The target is a bacterial 3 beta-hydroxysteroid dehydrogenase/Delta 5-->4-isomerase.

Target sequence: MRVLIIGASGNVGGHTVHHALKAGHEVSAGARDPSKIEGEDPKLRRVETDVMKPDTLRAAVEGQDAVILTFGAPLTRQTILHAPTLCADGTANVIDAMKDAGVKRLIAMTAIGAGDSAGHGRFVFRRIIEPVLLGRIMEDRTRQEEIVRTSGLPEWVIVRPTELADRDTAPIRVIEDLEAEPEPETIAREDVGRFLVARVDGRDYDGRAVLITN

Starting minibinder sequence: MKKYTKEELKKMMADFISNIDKNDPNYEDYKEGYDDVANLFMDVEEEDAEFMFYQFLFIMYLIKKSR

The two are predicted to dock like this:
């Protein structure tokens, strides 16, 4: 299939590109600076995308079968103190470009702590780390999820990884009942990319937000 | 006022956790908090590293008080 990955120069984004190529997809790897996207493959194209610049999105989205979002606001003094708008406004812009181009399938990565996953995670994470460092960013992720849910796109899935960790790949678990496992494990960044790519063809979680962990 | 590099601040956080008494009843919480902050710190730019270090110290204080 033809797949656009927005945020492809990021750590999860790079893994997502790698696994999409391994799966045999034709990949448009989107970043603000496409030269930062590594790898050589005849099915790989590098495209400029800036979710705050709609003209870049219109060109990138044209002719795609699915769009995967892997971008996020950076962790800075500003985003610790003030809610960013990058994920919400950027996702709205991508959705607008998708509708204009007739592209129907969106796979959006958010995070544990967004939407109704707020207050979930390992003890120190949910009680201390998230409120101190990530709370403003999670406000933006929560708005992003609402924009996806109310988008009117016929095909979407929201993927919430647990805490991203520097760890080896392992089996991926999907947590649909948040109360059944309130303190999930961390997840390898590569496994997030692998799961996102599987949603291109996989329909099991369409119209849902799912939490994934190792 | 001395300015520390990102790499020096990373080492200071590691030294902080290495000096925690492993018999401290909150040791596992300190370790979890350190692991979380260290993982996030990997992607923090040089210009934000000192602010992030102060957040680390504040987080360690909150863990101490969470008994």
């Amino acid at each position: 299939m033809r797949v656009l990955i927005i945020g492809a120069s990021g750590n999860v984004g790079g893994h997502t590109v790698h696994h999409a190529l391994k799966a045999g997809h034709e990949v448009s790897a989107g970043a603000r600076d496409p030269s930062k996207i590594e790898g050589e493959d005849p099915k790989l194209r590098r495209v400029e995308t800036d979710v705050m610049k709609p003209d870049t999105l219109r060109a990138a989205v044209e002719g795609q079968d699915a769009v995967i979002l892997t971008f996020g606001a950076p962790l800075t003094r500003q985003t610790i103190l003030h809610a960013p708008t990058l994920c919400a406004d950027g996702t709205a812009n991508v959705i607008d470009a998708m509708k204009d181009a007739g592209v129907k399938r969106l796979i959006a990565m958010t995070a544990i702590g967004a939407g109704d996953s707020a207050g979930h995670g390992r003890f120190v994470f949910r009680r201390i780390i998230e409120p101190v460092l990530l709370g403003r960013i999670m406000e933006d992720r929560t708005r992003q999820e609402e924009i996806v849910r109310t988008s009117g796109l016929p095909e979407w899935v929201i993927v919430r990884p647990t805490e991203l960790a520097d760890r080896d790949t392992a089996p991926i678990r999907v947590i649909e009942d948040l109360e059944a496992e309130p303190e999930p494990e961390t997840i390898a960044r590569e496994d997030v990319g692998r799961f996102l790519v599987a949603r291109v063809d996989g329909r099991d979680y369409d119209g849902r937000a799912v939490l994934i962990t190792n | 006022m001395k300015k520390y590099t990102k790499e020096e601040l990373k080492k200071m956080m590691a030294d902080f956790i290495s000096n925690i008494d492993k018999n401290d009843p909150n040791y596992e919480d300190y370790k979890e908090g350190y692991d979380d902050v260290a993982n996030l710190f990997m992607d923090v730019e040089e210009e934000d590293a000192e602010f992030m270090f102060y957040q680390f110290l504040f987080i360690m204080y909150l863990i101490k008080k969470s008994r």

All structures and outcomes described here are computed, not measured by experiment.

Round 1 makes three replacements in the binder: G to N at position 33, V to L at position 37 and F to Y at position 51. On helix 2, G33 grazes target V124 and I129, and V37 grazes target I129 and L133. On helix 3, F51 rests against target R77, I80 and L81. Swapping in these residues is predicted to leave a far weaker binder. No reliable bound arrangement emerges, so contacts cannot explain the loss. The starting design remains the parent, the best design so far.

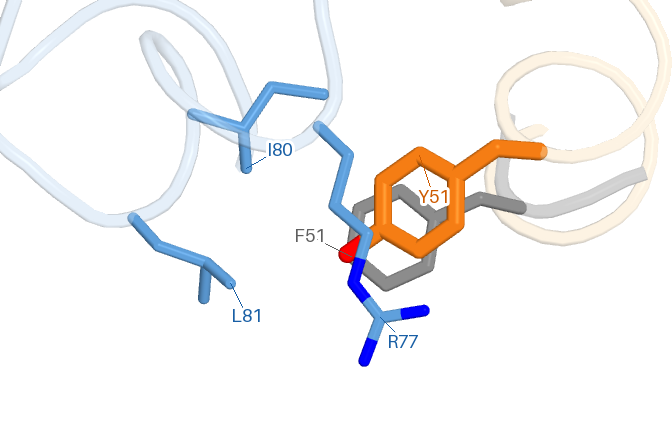
F to Y at binder position 51, with the old side chain gray, the new one orange, and target R77, I80 and L81 blue. In every panel, a dashed line is a polar contact in that particular model; the text goes by what most predictions agree on, which may be fewer bonds.

Round 2 combines F to Y at position 51, F to E at position 58 and L to F at position 62, all on helix 3. Binder F58 lies against target V132, and L62 against target I128. The result is a predicted regression from the parent. Y51 misses target L81, E58 has no lasting partner, and F62 shifts to target V132. Reduced hydrophobic cover probably outweighs a new salt bridge from binder D43 to target R189.

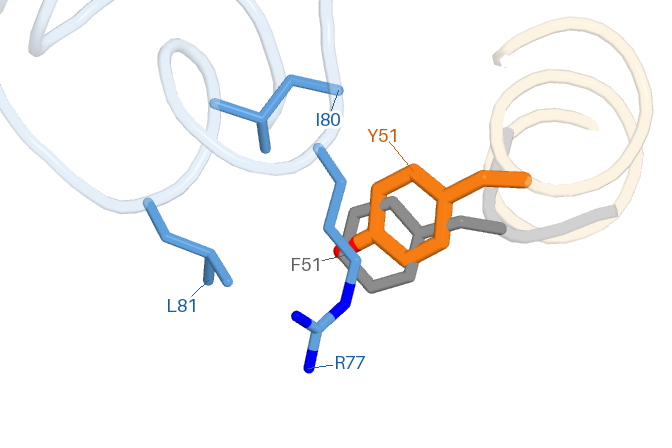
F to Y at binder position 51, beside target R77, I80 and L81.

Round 3 tries L to V at position 40, F to A at position 51 and Q to V at position 55. Binder L40, on helix 2, meets target L75 and L134, while Q55, a turn from F51, meets target L133. With these replacements, the modelled association seems to deteriorate sharply. The binder cannot be placed with confidence. Shortening all three side chains may remove too much packing, though no single one can be blamed.

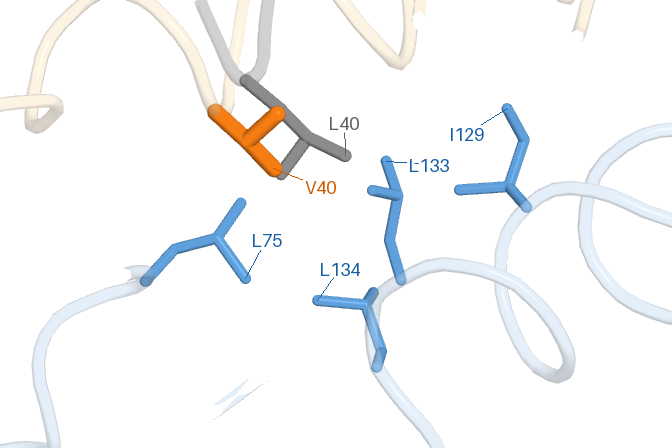
L to V at binder position 40, beside target L75, I129, L133 and L134.

Round 4 changes D to N at position 43, where helix 2 lightly touches target R189. Relative to the parent, predicted affinity is neither raised nor lowered. N43 only brushes target N11, suggesting that charge matters little at this peripheral site. The parent is kept.

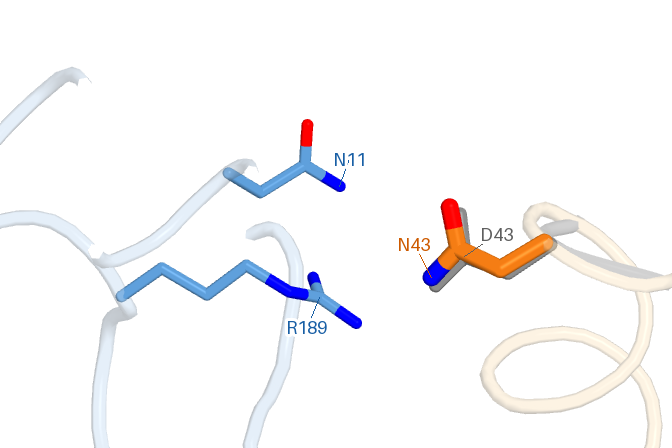
D to N at binder position 43, near target N11 and R189.

Round 5 introduces D to T at position 29, N to W at position 39 and F to E at position 51. On helix 2, D29 contacts target V124, and N39 hydrogen-bonds to target R189 and the backbone of target L164. F51 covers target R77, I80 and L81. The computed verdict is essentially unchanged binding, and the parent stays.

W39 spreads over target R122, A165, D166 and T186, and both E51 and D43 gain salt bridges, to target R77 and R189 respectively. However, T29 loosens its contact with target V124, E51 misses target I80 and L81, and binder D48 and L62 also lose interactions. Gains and losses plausibly cancel.

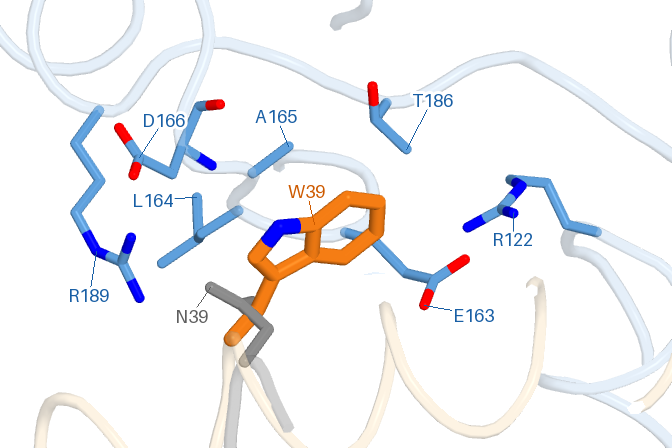
N to W at binder position 39, with target R122, L164, A165, D166, T186 and R189.

Round 6 changes D to E at position 29, D to Y at position 48 and I to V at position 63. Binder D29 and I63 both contact target V124. D48, on helix 3, sits against target T76 and hydrogen-bonds to the backbone of target R77. Swapping in this set is expected to weaken the binder. E29 keeps its contact, but Y48 loses the backbone bond, V63 merely skims target I128, and binder F51 leaves target L81. A compact carboxylate may suit the target loop better than a ring, although that replacement is not isolated.

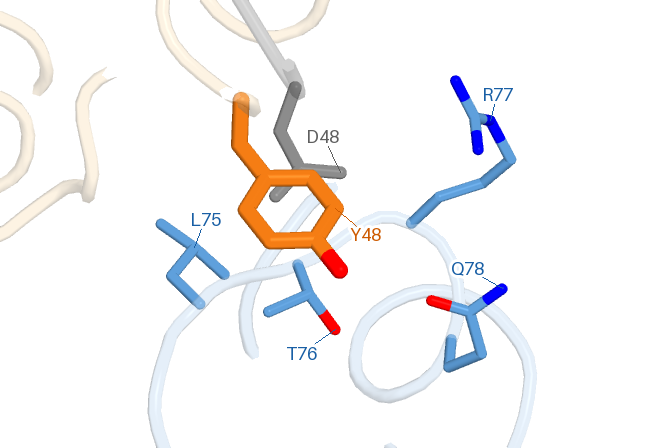
D to Y at binder position 48, beside target L75, T76, R77 and Q78.

Round 7 tests V to M at position 37, where valine just reaches target I129 and L133. This counts as a computed step back from the parent. M37 presses more fully on both, but binder D48 loses its backbone bond to target R77, F51 loses target L81, and I59 loses target V132. The longer side chain may prop helix 3 away from the target.

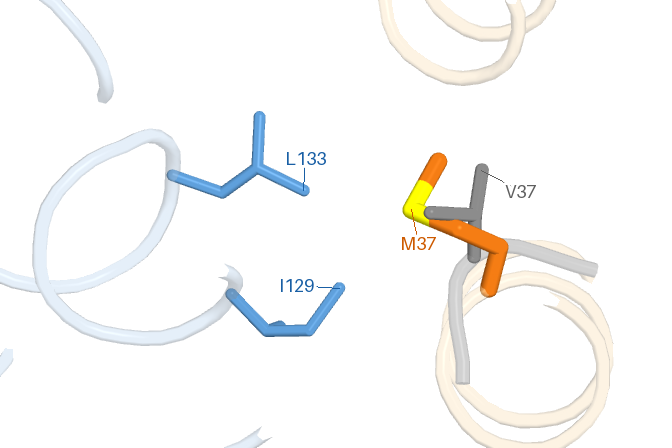
V to M at binder position 37, facing target I129 and L133.

Round 8 changes L to K at position 40, which lies against target L75 and L134. With lysine, the predicted association seems to deteriorate. K40 still reaches both leucines, but binder E32 loses its hydrogen bond to the target V124 backbone, and binder D36 its salt bridge to target R122. A charge beside this hydrophobic patch probably unsettles helix 2.

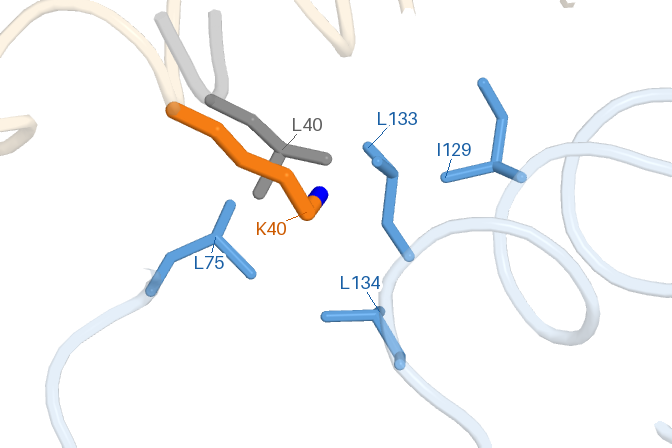
L to K at binder position 40, beside target L75, I129, L133 and L134.

For round 9, consider M to V at position 52, a helix 3 residue resting on target L75 and L133. Relative to the parent, predicted affinity is raised, and this design becomes the new parent. V52 makes only glancing contact with target I80, so the contacts do not explain the gain. Perhaps a smaller, less flexible side chain lets its neighbours settle more easily.

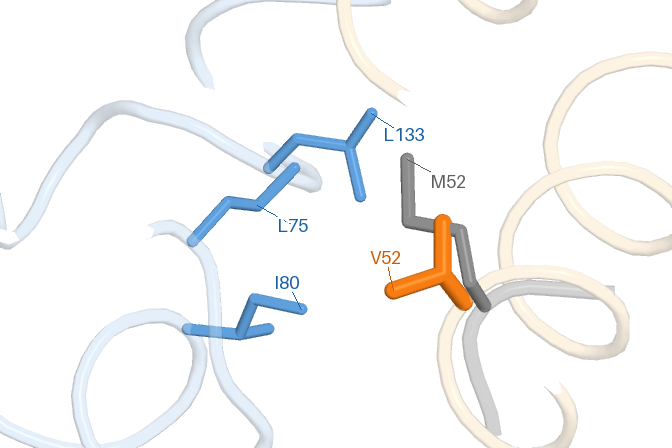
M to V at binder position 52, near target L75, I80 and L133.

Round 10 makes V to L at position 37, I to V at position 59 and I to M at position 63. Binder I59, on helix 3, nestles among target I128, I129, V132 and L133. V37 skims target I129 and L133, and I63 now skims target V124 and I128. The predicted verdict is greatly reduced binding. L37 meets target I129, and M63 meets target V124, I128 and I129, but V59 gives up target I128 and I129. Binder L40, D48 and F51 lose contacts too, so redistributing bulk may tilt the whole binder.

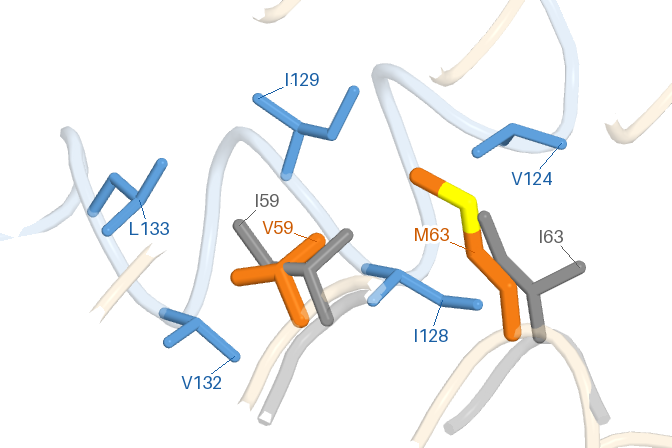
I to V at binder position 59 and I to M at position 63, with target V124, I128, I129, V132 and L133.

Round 11 revisits D to N at position 43, whose aspartate now hydrogen-bonds to target N11. Swapping in asparagine is predicted to leave an equally good binder, and the parent stands. The bond fades to a light touch, implying that it contributes little.

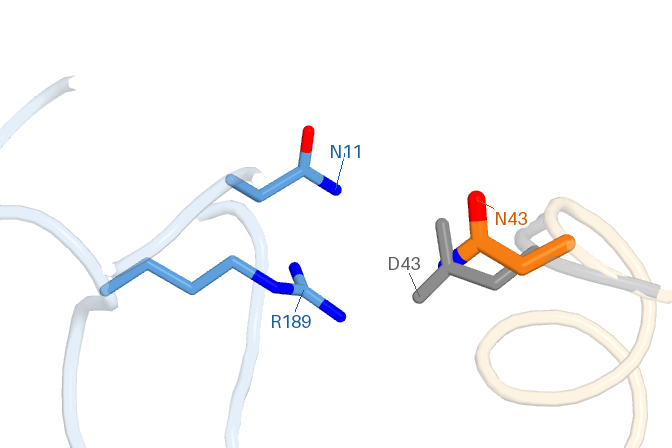
D to N at binder position 43, near target N11 and R189.

Round 12 repeats V to M at position 37, now alongside V52. Binder V37 still only brushes target I129 and L133. The result is a large predicted regression from the parent. M37 again lies more closely against both, which does not itself explain the loss. Since every design with L or M here fares worse, the space is probably too tight for them.

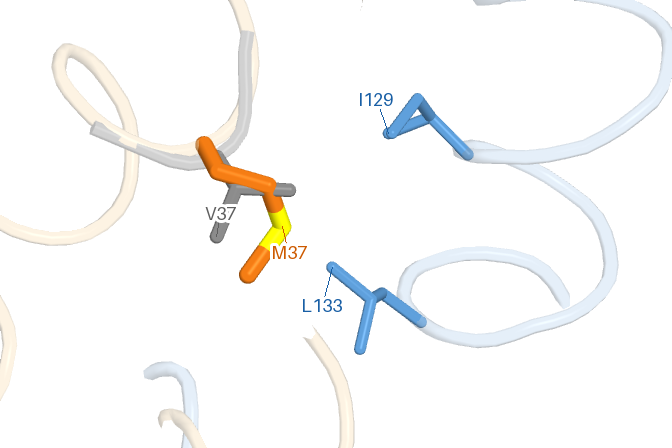
V to M at binder position 37, facing target I129 and L133.

Round 13 changes F to W at position 51, where the ring spans target R77, I80 and L81. With tryptophan, the modelled association seems to deteriorate. W51 retains only target R77. The larger ring apparently cannot sit on the hydrophobic pair as phenylalanine does.

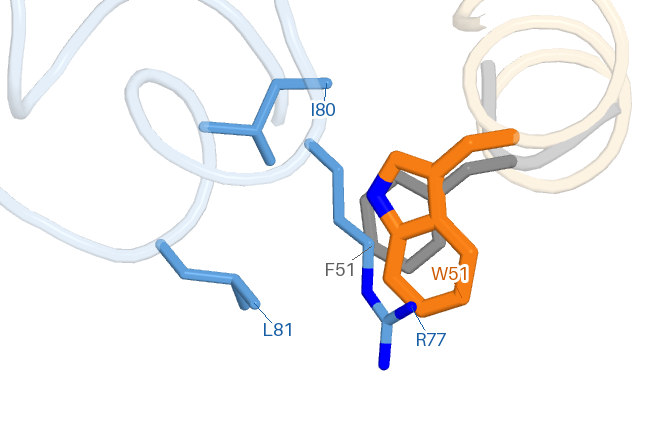
F to W at binder position 51, beside target R77, I80 and L81.

For round 14, consider L to A at position 9, D to S at position 36 and Q to L at position 55. Binder L9, on helix 1, has no persistent target contact, and Q55 meets target L133. D36, on helix 2, touches target I129 and forms a salt bridge with target R122, but lies near the like charge of target E163. Computed affinity is about level with the parent, which is retained. A9 stays out of contact, S36 hydrogen-bonds to target R122 and E163, and L55 adds target I80. These gains may simply offset the lost salt bridge.

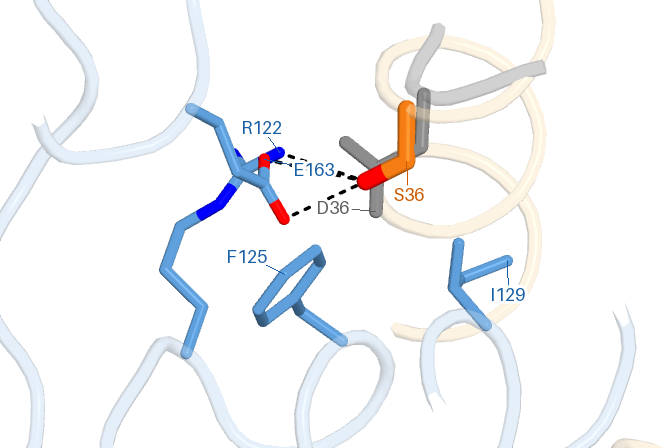
D to S at binder position 36, with target R122, F125, I129 and E163.

Round 15 isolates D to S at position 36, between target R122 and E163. The predicted verdict is unchanged binding, so aspartate stays. S36 again hydrogen-bonds to both and still touches target I129. A neutral hydroxyl gives up an attraction and a repulsion together, probably an even trade.

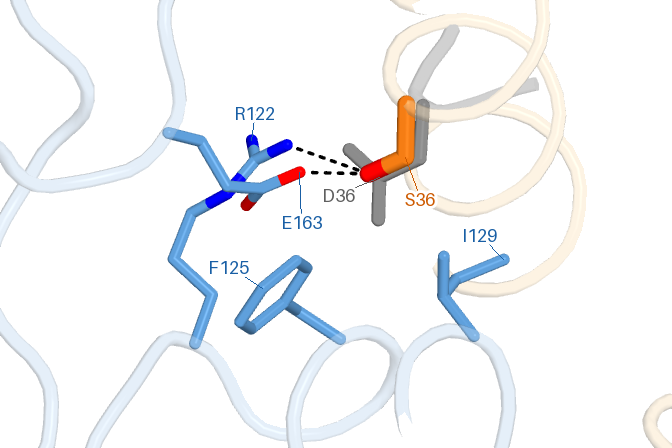
D to S at binder position 36, beside target R122, F125, I129 and E163.

Round 16 combines D to Y at position 29, D to N at position 43 and S to L at position 66. Binder D29 contacts target V124, D43 hydrogen-bonds to target N11, and S66, at the end of helix 3, has no stable partner. Swapping in these residues is predicted to leave a stronger binder, which becomes the parent.

Y29 covers target F123 and V124, while L66 meets target F123 and I128. N43 only grazes target N11, and binder N39 recovers its hydrogen bonds to target R189 and the L164 backbone. Because N43 alone is neutral, the gain probably comes from the nonpolar packing around target F123, though the shares of Y29 and L66 cannot be separated.

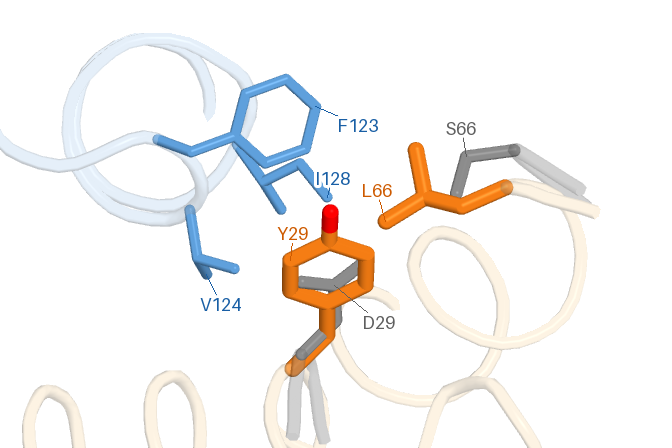
D to Y at binder position 29 and S to L at position 66, with target F123, V124 and I128.

The round 16 design is the best overall, carrying Y29, N43, V52 and L66. Its interface is modelled with confidence, and it is predicted to bind better than the starting design.

Final sequence: MKKYTKEELKKMMADFISNIDKNDPNYEYYKEGYDDVANLFMNVEEEDAEFVFYQFLFIMYLIKKLR

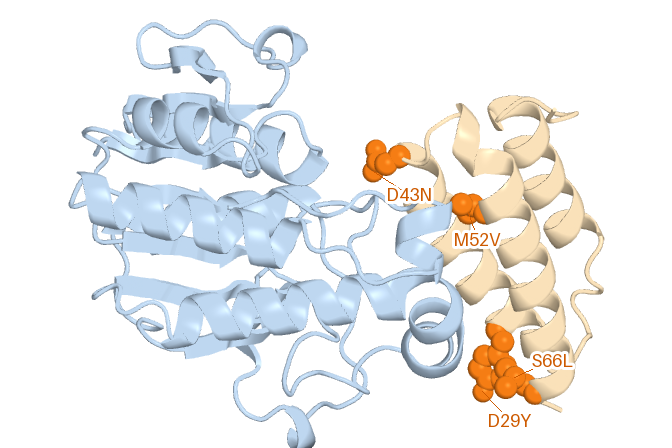
The final complex, with the target pale blue, the binder pale orange, and side chains that differ from the start as orange spheres.

The predictions favor a binder that covers the target's hydrophobic stretch from F123 to L134 with closely fitted side chains. Binder I59 sits centrally, supported by L40, Q55, F58 and L62, while an aromatic residue at position 29 and leucine at position 66 together extend the cover to target F123. Phenylalanine at binder position 51 suits target R77, I80 and L81.

Around this core, the favored design keeps polar partners: binder E32 and D36 for target R122, N39 for target L164 and R189, and D48 for the target R77 backbone. Binder position 36 also accepts serine, and position 43 takes D or N. The predictions favor compact valines at binder positions 37 and 52, and argue against a longer side chain at 37, lysine at 40, tryptophan at 51, or shortening several core side chains at once.